The target is a putative bacterial tRNA (cytidine(34)-2'-O)-methyltransferase, and the binder is a helical miniprotein of 94 residues.

Target sequence: MEVVLFEPEIPANAGNVARTCVATGSKLTLIEPLGFFLSNRMLKRSGLDYWDKLDYQTKPDLESYLTAQKRPVYFFSSKATKSYTEIPFSDDDIYVFGSETKGLPPYLFDNYSERFYTLFQKKAVRCLNLSNTVAIVLYESWKHRDFC

Starting binder: SELAEIADEYEEFIENYDNYTRKEKEEKLGEIMFRLIDAAERRYERGEISFEEYIEVAEDYLETFIELVEAVDESLAKVFKNSAEFLIDILKRQ

Co-folded model of the target and the binder:
Amino acid sequence: MEVVLFEPEIPANAGNVARTCVATGSKLTLIEPLGFFLSNRMLKRSGLDYWDKLDYQTKPDLESYLTAQKRPVYFFSSKATKSYTEIPFSDDDIYVFGSETKGLPPYLFDNYSERFYTLFQKKAVRCLNLSNTVAIVLYESWKHRDFC
Amino acid sequence: SELAEIADEYEEFIENYDNYTRKEKEEKLGEIMFRLIDAAERRYERGEISFEEYIEVAEDYLETFIELVEAVDESLAKVFKNSAEFLIDILKRQ
């Protein structure tokens, strides 16, 4: 499994996503520009021990990265109408999440709407935190393989 | 002084600003940010200021740094504002 974060803005969210990626054996790709400074010194100073165990990378462009992939790609947005539970989960899937304030670029929904999924929410609840959403998707995907 | 040396490093960065890529700008500004935190930390380690005073001094150094960056590049200033706030929050929990 791989998680792709598009232009993540909040260091604490990225740290929590990274921890979940380590726990589930998932790769993490961060699409630049990041809303925060990322370096080995930043990681050490922040006490994020799990980043040493993480298979992660940064990439300059989302579409260029995804176009080079031959694996299934799924996008997550509150604008989508299909439940994330309808995804035909596989162990080589790529799950793509938008930035905290801007989401994904609108052209992705226009061009790839069939690959967009959402987590349903009751109207009294605001949008879930990015790291919670990622955790829910990764554990559902991993459950489909009996946590193996 | 150590702050004067850091200020000279920032001035050199600004003088060569257009010669750097975005990634190089982030790395150089990141180094300056950590030098400012380290300067405040050394005062605490030498017993010159309390831990609470160290946090306040670090916040003041970083606020000034972010204001200077904002005058040149609002996008980079946002990056370092988010990073500085996260680091300060971590320090306060110690």
């Amino acid at each position: 499994m791989e998680v792709v974060l598009f232009e993540p803005e909040i260091p604490a969210n990225a740290g929590n996503v990274a921890r979940t990626c380590v726990a589930t054996g998932s790769k993490l790709t961060l699409i630049e520009p990041l809303g925060f400074f990322l370096s080995n010194r930043m990681l050490k100073r922040s006490g994020l021990d799990y980043w040493d165990k993480l298979d992660y990378q940064t990439k300059p462009d989302l579409e260029s990265y995804l176009t080079a992939q031959k694996r299934p790609v799924y996008f997550f947005s509150s604008k989508a109408t299909k439940s994330y539970t309808e995804i035909p989960f596989s162990d080589d899937d790529i799950y793509v999440f938008g930035s905290e304030t801007k989401g994904l670029p609108p052209y992705l929904f226009d061009n790839y709407s069939e690959r967009f999924y959402t987590l349903f929410q009751k109207k009294a609840v605001r949008c879930l935190n990015l790291s919670n959403t990622v955790a829910i998707v990764l554990y559902e995907s991993w459950k489909h393989r009996d946590f193996c | 002084s150590e702050l004067a040396e850091i200020a000279d490093e920032y001035e050199e960065f600004i003088e060569n600003y257009d010669n750097y890529t975005r990634k190089e700008k982030e790395e150089k500004l990141g180094e300056i940010m950590f030098r400012l935190i380290d300067a405040a930390e050394r005062r605490y380690e030498r017993g010159e200021i309390s831990f609470e005073e160290y946090i306040e001094v670090a916040e003041d150094y970083l606020e000034t740094f972010i204001e200077l960056v904002e005058a040149v590049d609002e996008s980079l200033a946002k990056v370092f504002k988010n990073s500085a706030e996260f680091l300060i929050d971590i320090l306060k929990r110690q």

The site on the target includes a loop carrying G35, F36 and F37, a helical stretch with R41, M42, R45 and S46, and a neighbouring patch at P11 and A12. The binder faces it with helices 2 and 4. All structures and binding effects described here are computed rather than measured, however plausible they look.

## Mutant 1: E26->F, V79->L, S83->T

All three binder positions face the target loop. E26 in helix 2 rests against F37, while in helix 4, V79 touches F36 and F37, and S83 hydrogen-bonds to the F37 backbone.

The mutant scores far below the starting design, which remains the running best. No reliable bound arrangement emerges. Larger side chains may crowd the loop, but no single change can be blamed.

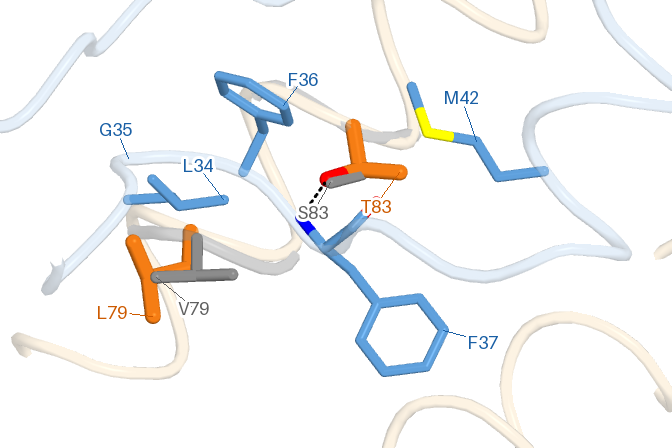
V79->L and S83->T beside target L34, G35, F36, F37 and M42, with old side chains in gray, new ones in orange and the target's in blue. In every panel, a dashed line is a polar contact in that particular model; the text goes by what most predictions agree on, which may be fewer bonds.

## Mutant 2: L87->I

Binder L87, in helix 4, lies against target M42 and R45. With isoleucine there, the design scores level with the running best, and the change is not kept. I87 touches M42 but no longer R45, which suggests that this particular contact with the arginine is dispensable.

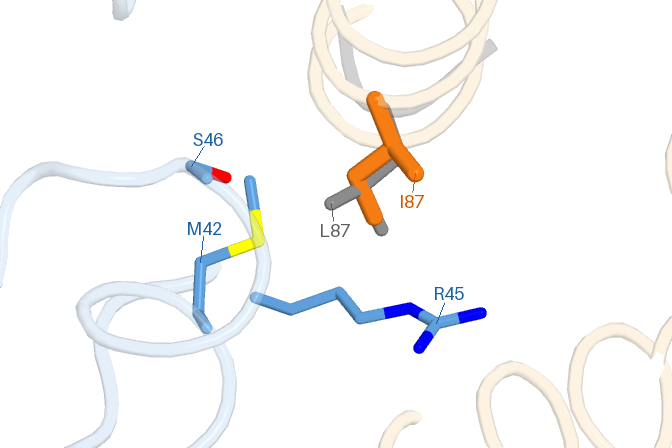
L87->I with target M42, R45 and S46.

## Mutant 3: R35->D

R35 sits in binder helix 2 and has no consistent contact with the target. The charge reversal scores above the starting design and becomes the running best.

D35 forms a salt bridge with target R41, and binder F86 picks up a contact with target M42. The likely benefit is that a positive charge near R41 gives way to a negative one that can pair with it.

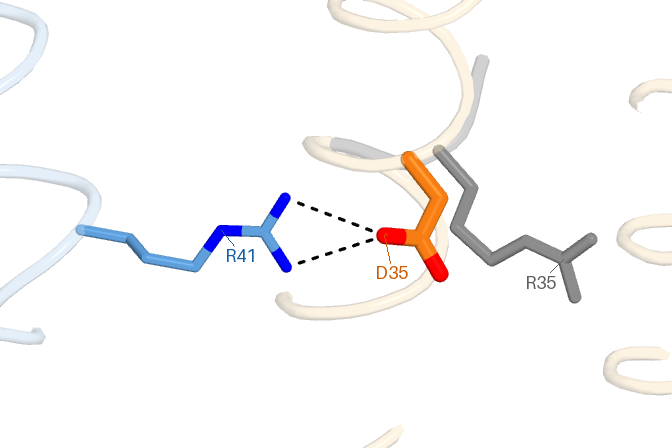
R35->D next to target R41.

## Mutant 4: E26->D

This change shortens the helix 2 glutamate that leans on target F37. It scores below the running best, so E26 stays.

D26 still touches F37, but a salt bridge between binder K23 and target E32 disappears. Since the charge is unchanged, the shorter side chain may be altering how this end of the helix sits.

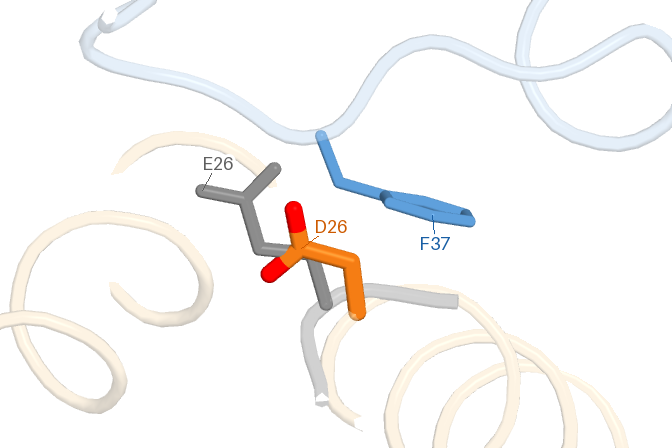
E26->D next to target F37.

## Mutant 5: E31->L, D38->H, L87->M

In binder helix 2, E31 and D38 both form salt bridges with target R41, and E31 also lies against it. Binder L87 touches target M42 and R45.

Together the changes score far below the running best and are dropped. The binder cannot be placed with confidence. Removing two acidic partners of R41 is a plausible cause, though the methionine may contribute.

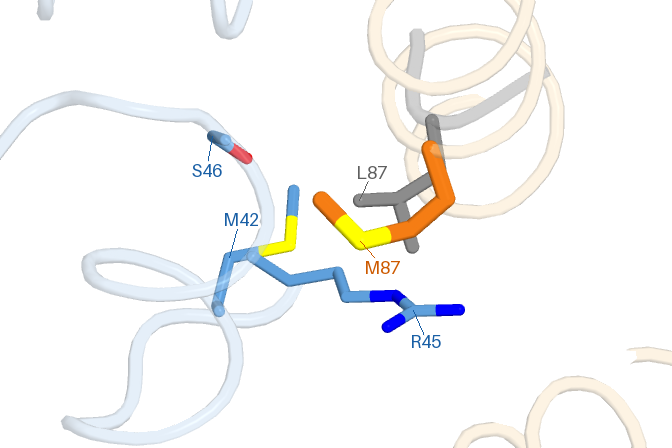
L87->M laid onto the earlier design's pose, with target M42, R45 and S46.

## Mutant 6: E31->D

Here binder E31, which both rests on target R41 and pairs with its charge, loses a methylene. The result is about even with the running best, and E31 is retained. D31 keeps the salt bridge without the packing, so charge seems to matter more here than length.

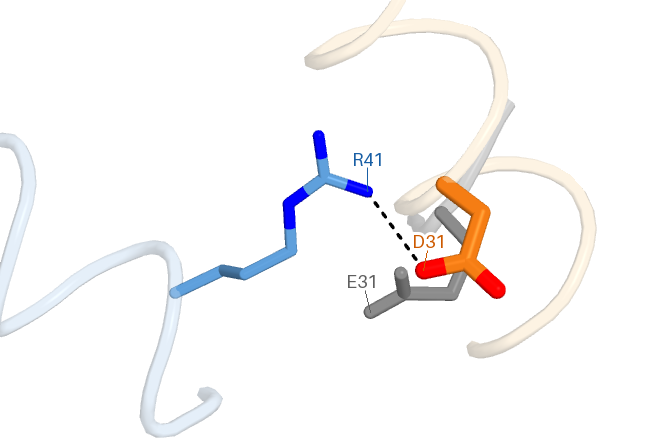
E31->D beside target R41.

## Mutant 7: D35->S, S83->G, L87->I

Binder D35 pairs with target R41, S83 bonds to the backbone of target F37, and L87 meets target M42 and R45. This combination scores far below the running best and is discarded.

There is no dependable model of the complex. L87->I alone is tolerated in the starting design, so suspicion falls on the other two changes. Serine gives up the charge, while glycine removes a hydrogen-bonding side chain and tends to weaken helices.

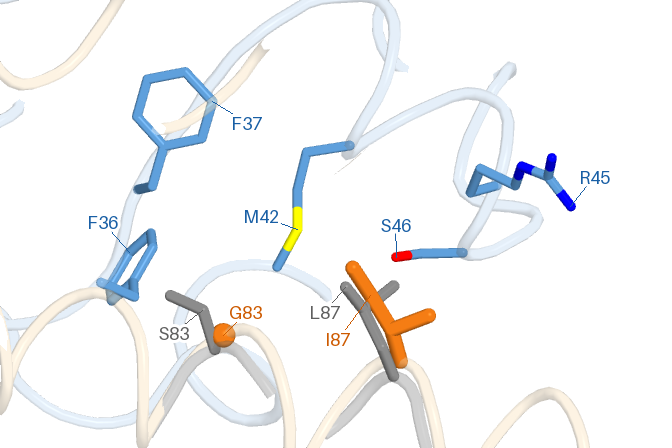
L87->I and S83->G with target F36, F37, M42, R45 and S46.

## Mutant 8: F86->Q

The ring of F86, in binder helix 4, covers target P11, A12, M42 and S46. Glutamine scores far below the running best, and F86 stays.

The prediction settles on no convincing complex. As this is a single change, the loss belongs to position 86, probably because a flexible polar amide cannot replace a broad ring on a mostly nonpolar patch.

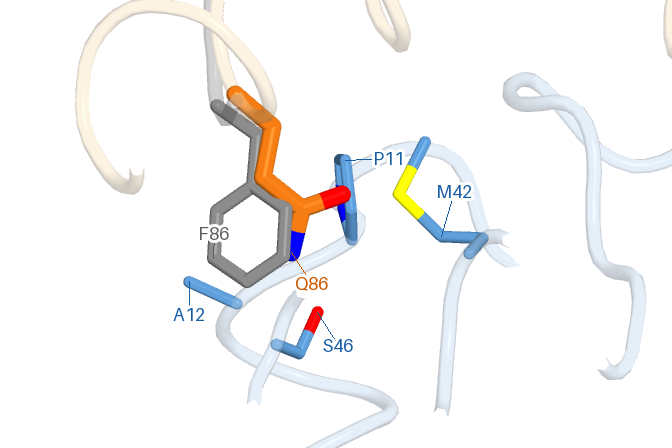
F86->Q with target P11, A12, M42 and S46.

## Mutant 9: D38->S, F80->H, F86->Y

Binder D38 pairs with target R41. In helix 4, F80 contacts target F37, and F86 covers target P11, A12, M42 and S46. The mutant scores far below the running best, so none of the changes is carried forward.

S38 hydrogen-bonds to target R45 in place of the salt bridge, H80 still meets F37, and Y86 loses only S46. Binder S83 also gains a contact with M42. The missing charge and the more polar rings could each be costly, and their effects cannot be separated.

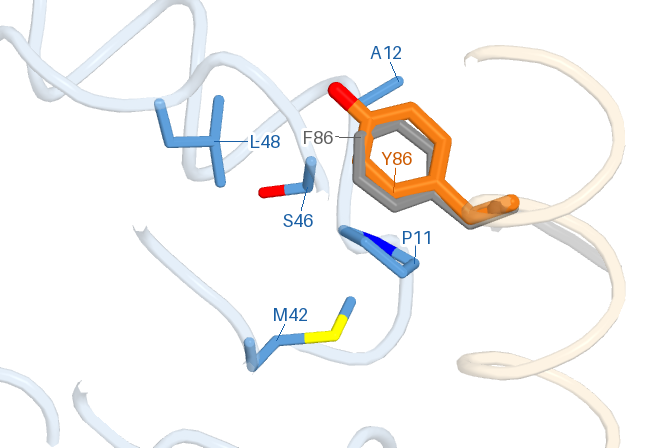
F86->Y with target P11, A12, M42, S46 and L48.

## Mutant 10: F34->I

From binder helix 2, F34 reaches target F37, R41, M42 and R45. Isoleucine scores about the same as the running best and is not adopted.

I34 touches only R41 and M42, and binder F86 loses its contact with M42. The aromatic ring at 34 appears unnecessary despite its wide reach.

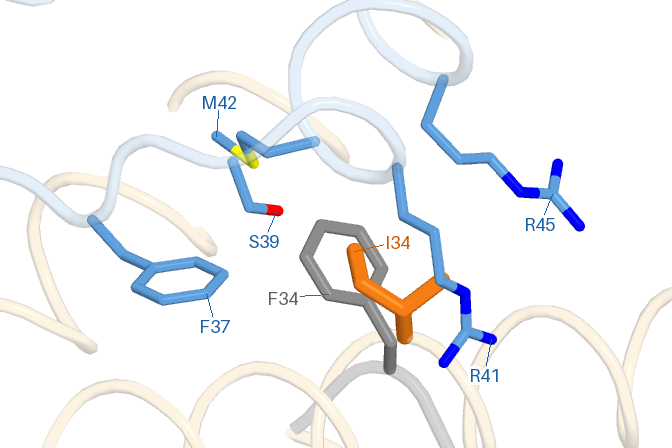
F34->I with target F37, S39, R41, M42 and R45.

## Mutant 11: D8->A, F34->L, V79->K

D8, in binder helix 1, makes no lasting target contact. Binder F34 touches target F37, R41, M42 and R45, and V79 lies on target G35, F36 and F37. The trio scores above the running best and replaces it.

A8 stays out of the interface. Binder L34 packs against R41, M42 and R45 and makes a backbone hydrogen bond to R41. K79 rests on G35 and F36 and hydrogen-bonds to the backbone of the target's own L34. Meanwhile, binder F86 loses target M42 and S46.

Lysine may suit the loop because its hydrocarbon stem can pack while its amine reaches a carbonyl, but the gain can only be assigned to the three changes together.

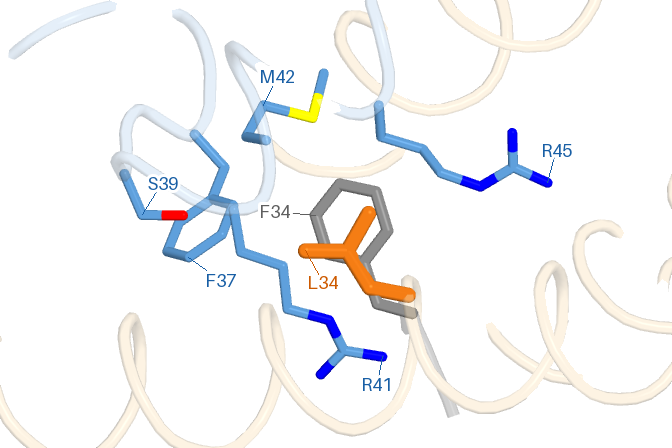
F34->L with target F37, S39, R41, M42 and R45.

## Mutant 12: E31->D

The shorter acid is tried again in the new background, where binder E31 forms a salt bridge with target R41. It scores neither clearly above nor below the running best, which stands.

D31 keeps the bridge and adds a backbone hydrogen bond to R41, while binder L34 loses its own. Either acid seems to serve.

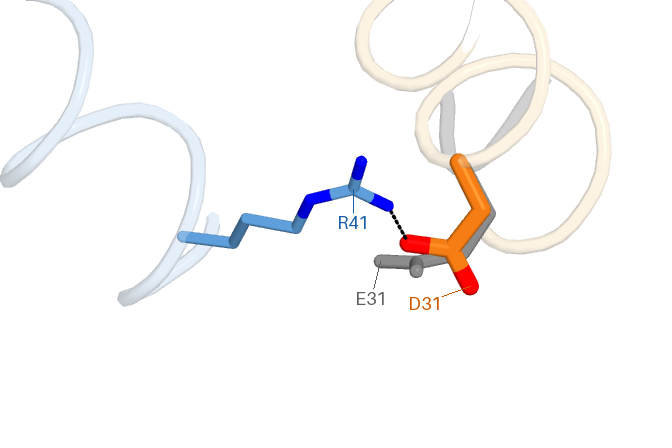
E31->D and target R41.

## Mutant 13: E31->I, Y54->E, L87->R

Binder E31 pairs with target R41, Y54 in helix 3 hydrogen-bonds to target R45, and L87 contacts target M42, R45 and S46. Scoring far below the running best, this mutant is set aside.

Its position on the target is uncertain. Losing an acid at R41 and putting an arginine beside R45 both look unfavorable, and replacing the tyrosine could also disturb the binder's own packing.

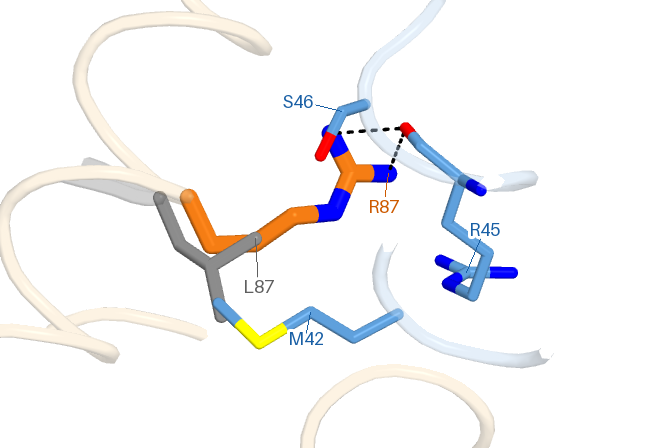
L87->R with target M42, R45 and S46.

## Mutant 14: S83->N

S83, in binder helix 4, hydrogen-bonds to the backbone of target F37. Asparagine scores above the running best and is carried forward.

N83 keeps that bond and also nestles against target F36, F37 and M42. Binder E26, N82 and F86 gain contacts with target F37, P11 and S46, respectively, though binder L34 loses its backbone bond to R41. The larger polar side chain probably fills the space better while still satisfying the loop backbone.

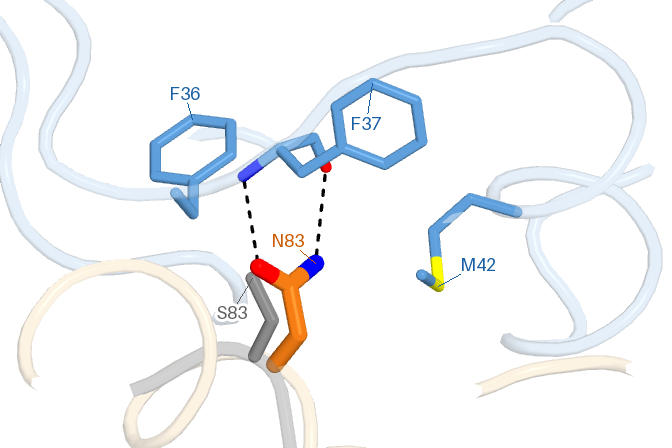
S83->N with target F36, F37 and M42.

## Mutant 15: F80->I

Binder F80, in helix 4, sits against target F37. With isoleucine in its place, the design scores far below the running best, so F80 is kept.

I80 still touches F37, so the contacts alone do not explain the drop. Phenylalanine may offer a better ring-to-ring fit or better support for the binder's core.

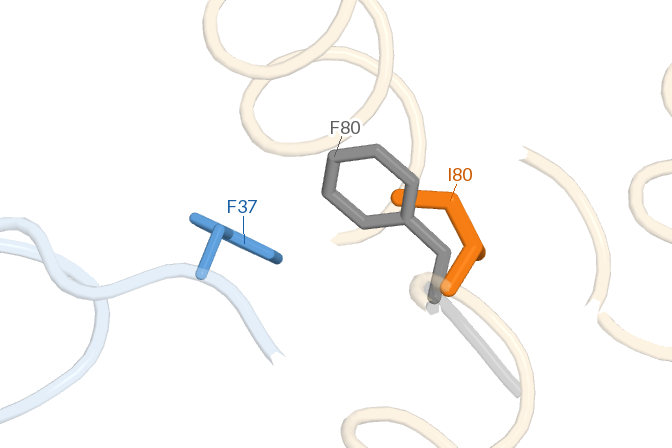
F80->I beside target F37.

## What this target wants

The best design overall is mutant 14, which scores far above the start and carries D8->A, F34->L, R35->D, V79->K and S83->N.

Final binder: SELAEIAAEYEEFIENYDNYTRKEKEEKLGEIMLDLIDAAERRYERGEISFEEYIEVAEDYLETFIELVEAVDESLAKKFKNNAEFLIDILKRQ

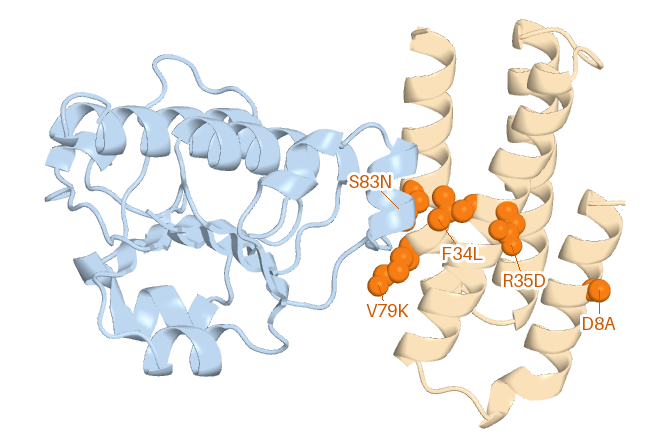
The whole final complex, with the target in pale blue, the binder in pale orange and side chains that differ from the start as orange spheres.

The predictions favor an acidic face on binder helix 2, with E31, D35, D38 and E41 surrounding target R41 and R45, and Y54 adding a hydrogen bond from helix 3. Position 31 accepts either acid, whereas position 26 does better with glutamate than aspartate. Among these charges, position 34 accommodates an aromatic or aliphatic hydrophobic side chain.

On helix 4, they favor phenylalanine at 80 against target F37 and at 86 over target P11 and A12, with leucine or isoleucine at 87. The target loop's backbone is met by hydrogen-bonding side chains: N82, N83 and K79, the last supported only as part of a combined change.

For predicted binding, avoid a positive charge at binder position 35 and the loss of the ring at 80 or 86. Be wary of removing acids around target R41 too, since every combination that does so scores far below the running best.